# Changing a nanobody against a RelE family toxin

The target is a type II toxin-antitoxin system RelE family toxin from Halobacteria.

Target sequence: MTYIIDYNNDAADVYSGIDRNRKDIVVNKLYDIATNEFRQPWEWDYKEVHTRAADGRLRVGDDLRVFMSVDQDAEVLRVSDVGHRENLY

Starting nanobody, numbered sequentially along the chain: EVQLAESGGGLVEPGGSLRLSCAASGRSFSDDIVGWGRQAPGKQRELVATIYLDGRINYVDSVKGRFTISRDNAKNTVYLQMNSLKPEDTAVYYCNALDTESPIALRLSWGQGTQVTVSS

The predicted pose of the binder on its target:
């Protein structure tokens, strides 16, 4: 079984601009989610939302949010937005 | 695409030891997050041990102090040293690797597994 974590262009741009420590935290959390087949998402600071073309939001540190959806049939985690808390619209 | 091949499983008595190997081919996985999971009969697969990008290591509570994950990047191989084995460690053990080289698409791969049976 292979899970793909796929960033759209806007999310990839924000992700590319954050510092390495935050990138590592994001990737580590996505690894944990993918290897756990999206079971018990509350253990990763995940909250269901219905915004920014996403089903959920992953909190990373104090001010970074990753908006994502899970397609279990395709085995894909789709990252639709990465945003700082102060830039929420 | 990386291909992962596990080896080193087998039958062992309680209290025994085994060393699992996971050889990667197709590309280097030295910059991947790597780990081991296991699936016992009738149960969901669970993570056992992980080496994260920053080198931090995590173990599931049930194996702490008994199992050690390590990697040898020169051999493109990850290991799981399993000591003080118990019947509840009986499972198929799978290695995994998260390819982080693409900035916009990360690929998680699993091996085909190696059977570990702990029985008296």
């Amino acid at each position: 079984m292979t899970y793909i974590i796929d960033y759209n262009n806007d999310a990839a741009d924000v992700y590319s601009g954050i510092d390495r420590n935050r990138k590592d935290i994001v990737v580590n959390k996505l690894y944990d989610i993918a290897t756990n087949e999206f079971r018990q998402p509350w253990e990763w600071d995940y909250k269901e939302v219905h915004t920014r073309a996403a089903d959920g939001r992953l909190r990373v540190g104090d001010d970074l949010r990753v908006f994502m959806s899970v397609d279990q049939d395709a085995e894909v985690l789709r990252v639709s937005d990465v945003g700082h808390r102060e830039n929420l619209y | 695409e990386v291909q992962l091949a596990e080896s080193g499983g087998g039958l062992v008595e309680p209290g025994g030891s085994l060393r699992l190997s996971c050889a990667a081919s197709g590309r280097s996985f030295s910059d991947d997050i790597v780990g081991w999971g296991r699936q016992a009969p009738g149960k969901q697969r669970e993570l056992v041990a992980t080496i994260y990008l920053d080198g931090r290591i995590n173990y599931v509570d049930s194996v702490k102090g008994r199992f050690t994950i390590s990697r040898d990047n020169a051999k493109n191989t990850v290991y799981l040293q399993m000591n003080s084995l118990k019947p509840e460690d009986t499972a198929v053990y799978y290695c995994n690797a998260l390819d982080t080289e693409s900035p916009i698409a990360l690929r998680l791969s699993w091996g085909q597994g190696t059977q570990v049976t702990v029985s008296s």

Every structure and outcome here is computed, with nothing measured in a lab.

## I104T and L106V

Say we build I104T and L106V into the binder: gain, loss, or no real change? A large predicted loss. In the starting design, our first reference, these CDR3 residues pair backbones with the target's Y7 and I5, while their side chains meet its A12, I5 and V27. The variant finds no reliable pose, and neither change can be singled out.

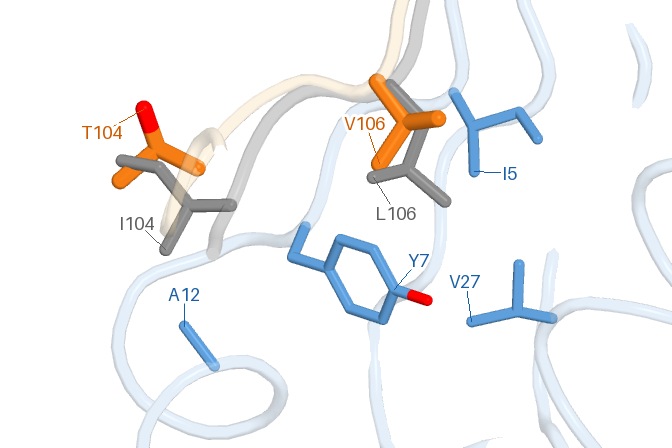
I104T and L106V near target I5, Y7, A12 and V27, with old side chains gray, new ones orange and target residues blue. The close-ups each come from a single predicted structure, whose polar contacts are dashed; only those that persist from model to model count as bonds in the text.

## I104N

How would affinity compare with only I104N changed? It is predicted to be comparable. Asparagine gives up contact with target A12 but keeps the backbone hydrogen bond to Y7, suggesting that the backbone matters more here.

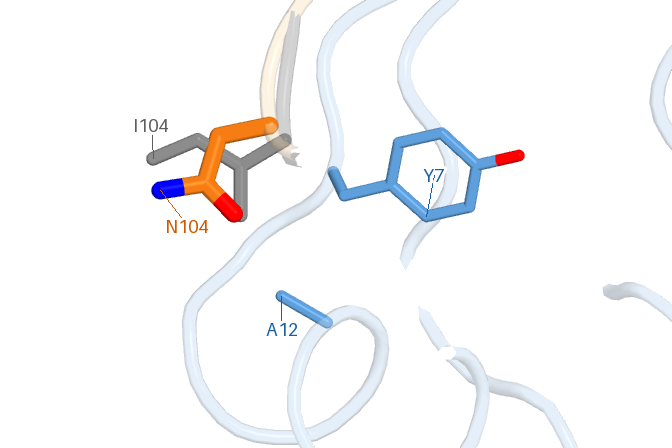
I104N beside target Y7 and A12.

## Y52N and I104L

Are Y52N and I104L together beneficial, detrimental or neutral? Strongly detrimental, the prediction says, with no dependable pose. The reference's Y52, in CDR2, lies against the target's helical N28, Y31 and D32, hydrogen bonding to D32. Losing that broad ring is a plausible cause, though untested alone.

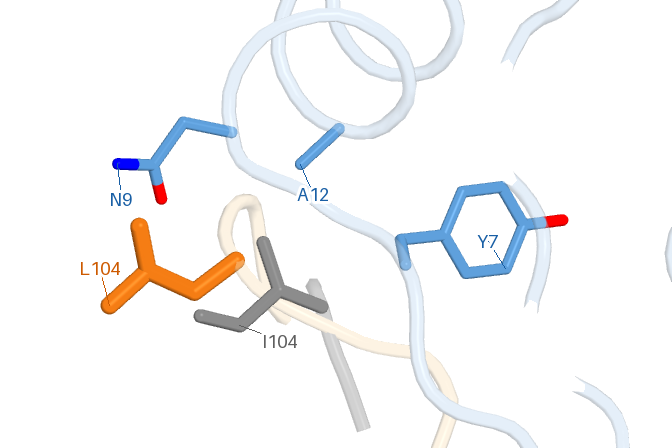
I104L near target Y7, N9 and A12.

## L98F

Does L98F bring a gain, a loss or neither? A predicted loss. The larger CDR3 side chain extends from target Y31 to I5, V27 and L30, but binder L106 shifts from V27 toward Y7, and L108 loses its packing against target Y3. The ring may crowd its neighbors.

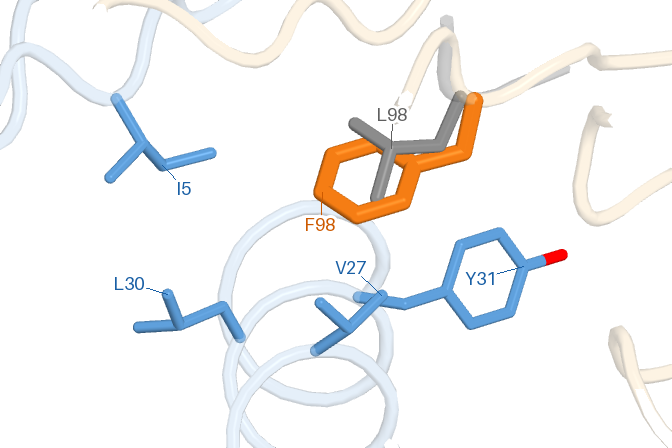
L98F among target I5, V27, L30 and Y31.

## V34L

Where would V34L leave affinity? Roughly unchanged in the model. Either side chain at this CDR1 position only grazes target Y31.

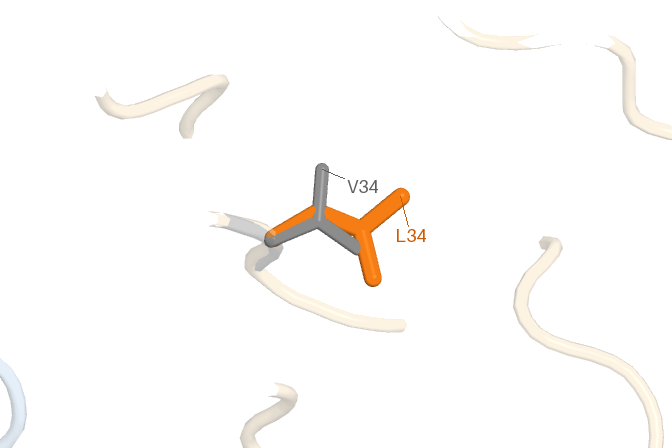
V34L, with no target residue close enough to draw.

## L98F and L106Q

Helpful, harmful or neutral: L98F with L106Q? Predicted to be helpful, and this becomes the reference. F98 covers target I5, V27 and Y31. Q106 keeps the backbone bond to I5 but trades leucine's packing on I5 and V27 for packing and a hydrogen bond with Y7. Binder R56 also gains a salt bridge to target D32, while R45 loses one to E37.

Since L98F alone fared worse, glutamine makes the difference in this pairing, perhaps by leaving room for the ring.

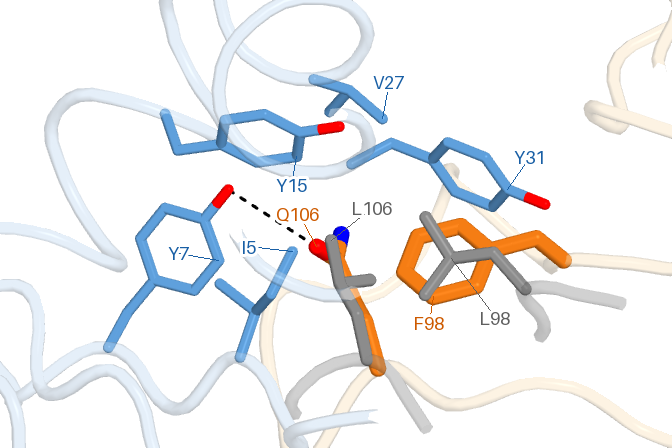
L98F and L106Q with target I5, Y7, Y15, V27 and Y31.

## T100S

Suppose we add T100S: does binding rise, fall or hold? It is expected to hold, so threonine stays. Serine preserves this CDR3 position's backbone bond to target Y15 and contact with V27. An added hydrogen bond to R20 brings no evident benefit.

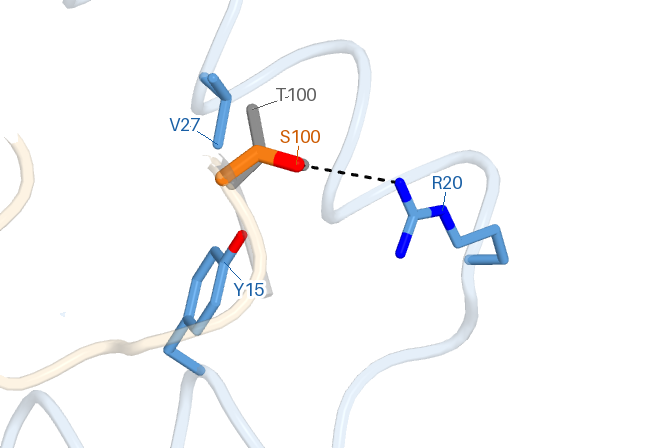
T100S beside target Y15, R20 and V27.

## P103L and Q106F

How would a version with P103L and Q106F compare? Its predicted affinity is lower. Binder P103 bonds through its backbone to target Y7 and nestles against Y7, A12 and Y15, whereas leucine merely brushes A12. F106 reaches more hydrophobic surface, including target V27 and L30, but loses the hydrogen bond to Y7. Either change could be responsible.

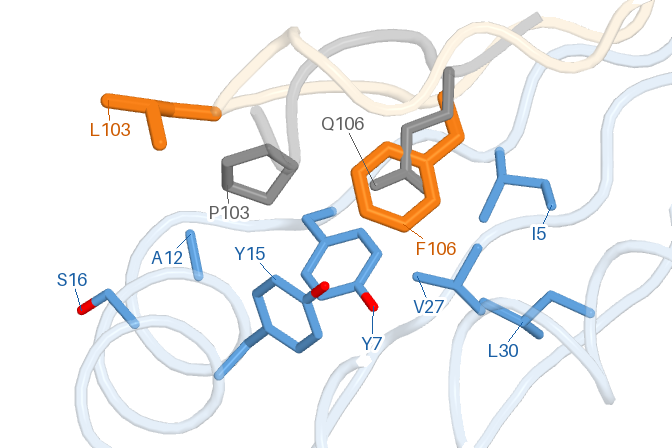
P103L and Q106F among target I5, Y7, A12, Y15, V27 and L30.

## F98Y

Which label fits F98Y: beneficial, detrimental or neutral? Detrimental, by prediction. Tyrosine keeps target V27 and Y31 but loses I5, and binder Q106 lets go of Y7. The hydroxyl probably fits poorly in this hydrophobic patch between strand and helix.

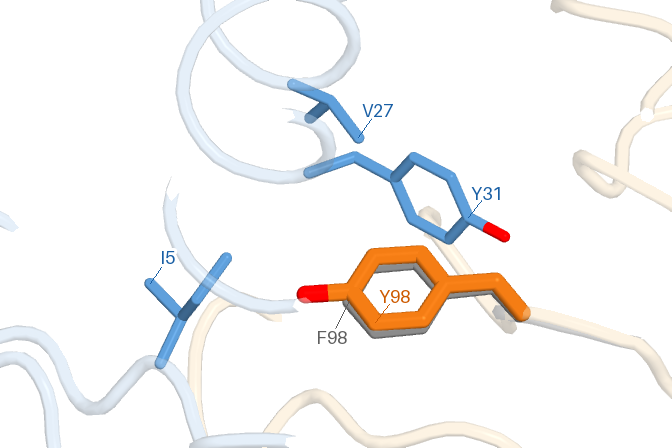
F98Y with target I5, V27 and Y31.

## D31N

Say we introduce D31N: gain, loss or no real change? No real change is predicted, and it is set aside. Charged or neutral, this CDR1 residue scarcely reaches target R20.

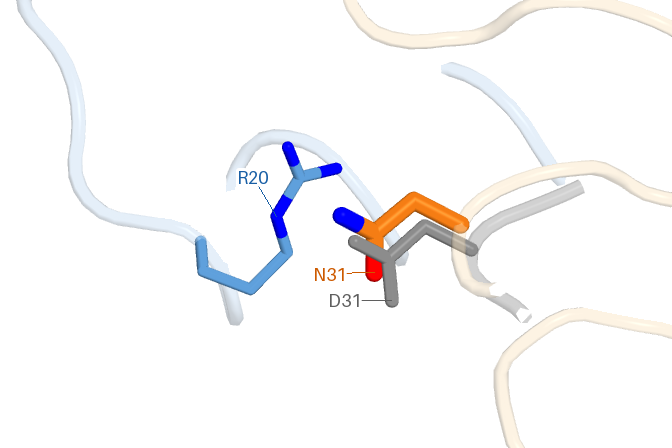
D31N near target R20.

## R56S

Imagine the reference with only R56S changed: how does affinity compare? It is modelled as higher, and the change is kept. This CDR2 position loses its salt bridge to target D32, and serine makes no lasting contact. Yet binder L47 and T50 gain packing and a hydrogen bond, respectively, with target Y31, and I33 meets V27. Removing arginine may let the binder settle differently against the helix.

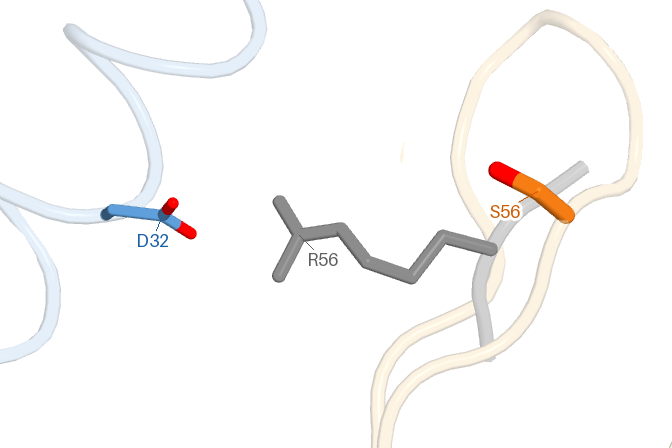
R56S near target D32.

## A105I

Is A105I helpful, harmful or neutral? Helpful in the prediction, and it joins the reference. Alanine hardly reaches the target strand, while isoleucine rests against its I4 and D6. A branched, hydrophobic side chain suits a strand and probably covers surface that alanine left bare.

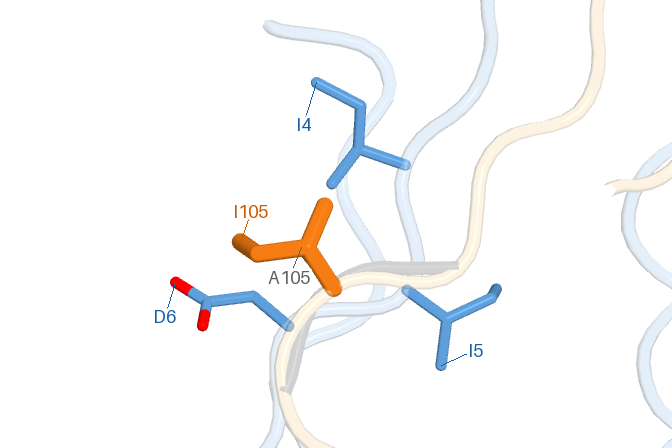
A105I beside target I4, I5 and D6.

## D31N and I104N

Do D31N and I104N together bring a gain, a loss or neither? A predicted gain, and both carry forward. Binder position 31 has no steady contact before or after. N104 keeps the backbone pairing with target Y7 and adds a hydrogen bond to that residue's backbone. Each change was neutral alone on an earlier reference, so the credit cannot be assigned.

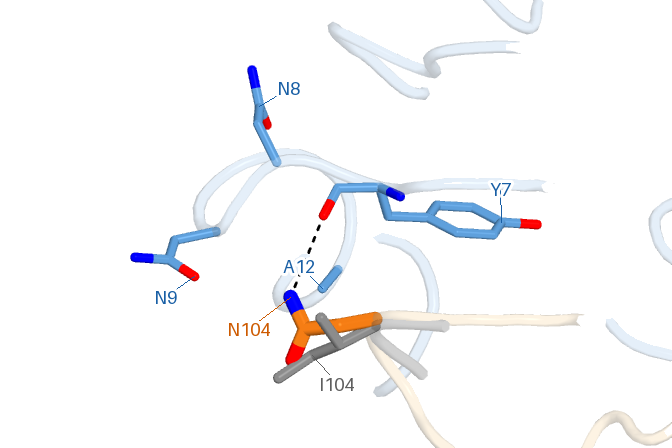
I104N beside target Y7, N8, N9 and A12.

## N104F

What would N104F do to affinity? Little, according to the model, so asparagine stays. Phenylalanine swaps the extra hydrogen bond for contact with target N9 and A12, while the backbone pairing with Y7 survives.

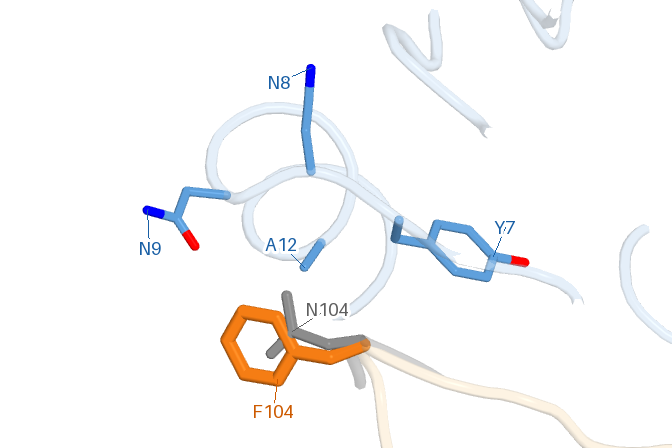
N104F beside target Y7, N8, N9 and A12.

## F98I

Would you call F98I beneficial, detrimental or neutral? It is predicted to be strongly detrimental. In the current reference, F98 spans target I5, V27, L30 and Y31, but isoleucine reaches only I5 and Y31. Binder L47 also loses contact with target Y31, and Q106 its packing against I5. Hydrophobicity without the ring's reach seems insufficient.

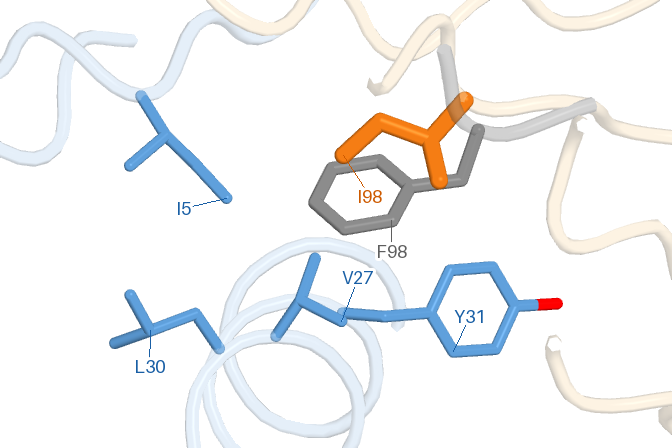
F98I among target I5, V27, L30 and Y31.

## I105P and R107Y

Say we make I105P and R107Y: better binding, worse or the same? Worse, in the prediction. Tyrosine meets target T2 and I4 just as arginine did. Proline keeps I4 but loses D6, and binder N104 loses its backbone pairing with target Y7. Proline may distort the strand, though the changes are not tested separately.

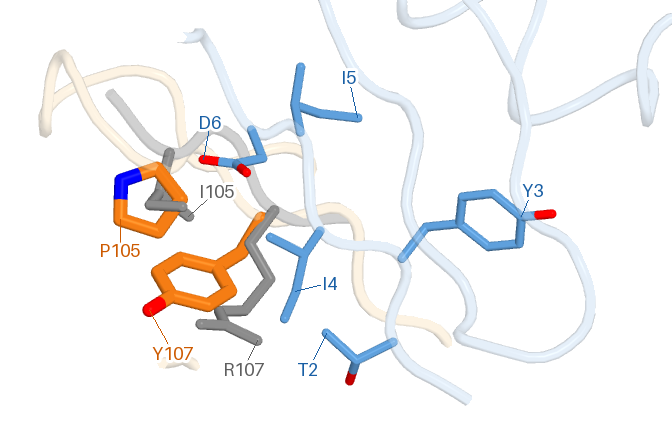
I105P and R107Y along target T2, Y3, I4, I5 and D6.

## V34L and N104T

How would affinity compare with V34L and N104T? About the same, as computed, and neither is kept. Binder position 34 still only skims target Y31. T104 drops the extra hydrogen bond but holds the backbone pairing with Y7. This tolerance hints that L106V drove the first trial's loss, although the background differs.

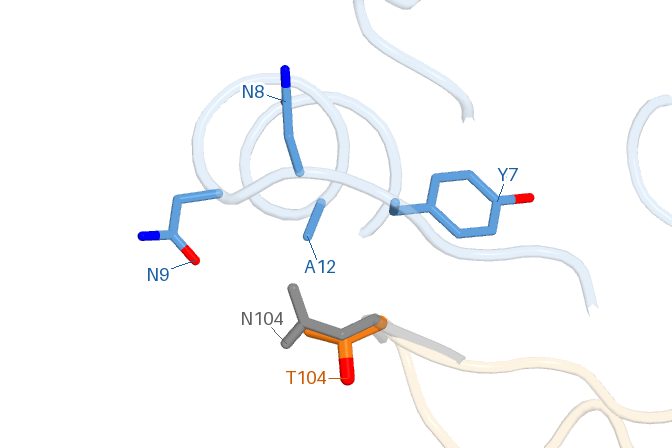
N104T beside target Y7, N8, N9 and A12.

## F98D and I105L

Beneficial, detrimental or neutral: F98D with I105L? Severely detrimental by prediction, with no trustworthy pose. Aspartate puts a charge where the ring met target I5, V27, L30 and Y31, and leucine reshapes the side chain that covered I4 and D6. The charge is the likelier cause, but it is not isolated.

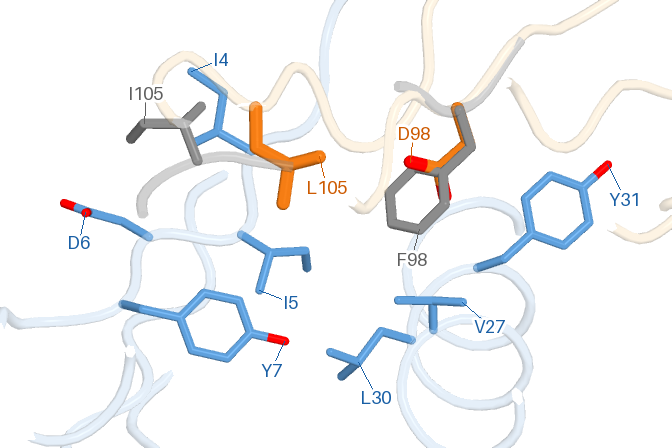
F98D and I105L laid onto the reference's pose, near target I4, I5, D6, Y7, V27, L30 and Y31.

## The final design

The best design carries D31N, R56S, L98F, I104N, A105I and L106Q. It has a confidently modelled interface and is predicted to bind far better than the start.

Final sequence: EVQLAESGGGLVEPGGSLRLSCAASGRSFSNDIVGWGRQAPGKQRELVATIYLDGSINYVDSVKGRFTISRDNAKNTVYLQMNSLKPEDTAVYYCNAFDTESPNIQRLSWGQGTQVTVSS

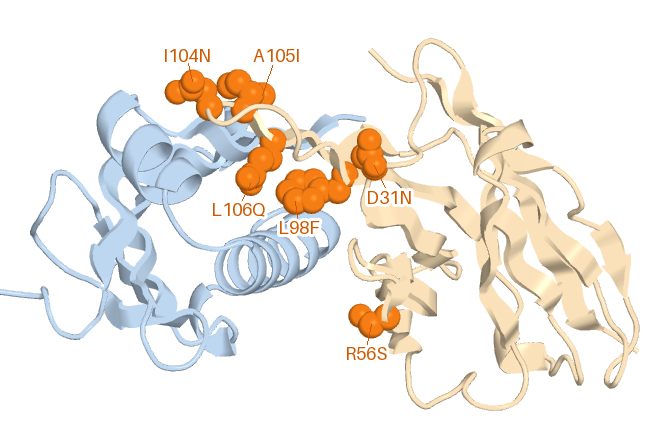
The final complex, with the target pale blue, the binder pale orange and changed side chains as orange spheres.

## What this target wants

The predictions favor a CDR3 that pairs with the target's N-terminal strand, with binder positions 104, 106, 108 and 110 bonding through their backbones to target Y7, I5, Y3 and M1. Position 104 accepts varied side chains, while isoleucine beats alanine at 105.

They also favor phenylalanine at binder position 98, filling the patch formed by target I5, V27, L30 and Y31, provided it is partnered by glutamine at 106, which reaches Y7. Binder I33, L47, T50, Y52, N96 and L108 surround the target's Y31, and a small serine at 56 does better than a salt-bridging arginine.

Avoid isoleucine or tyrosine in place of F98. On weaker evidence from paired changes, also avoid a charge at 98, proline at 105, valine or phenylalanine at 106, and replacing the binder's Y52 or P103.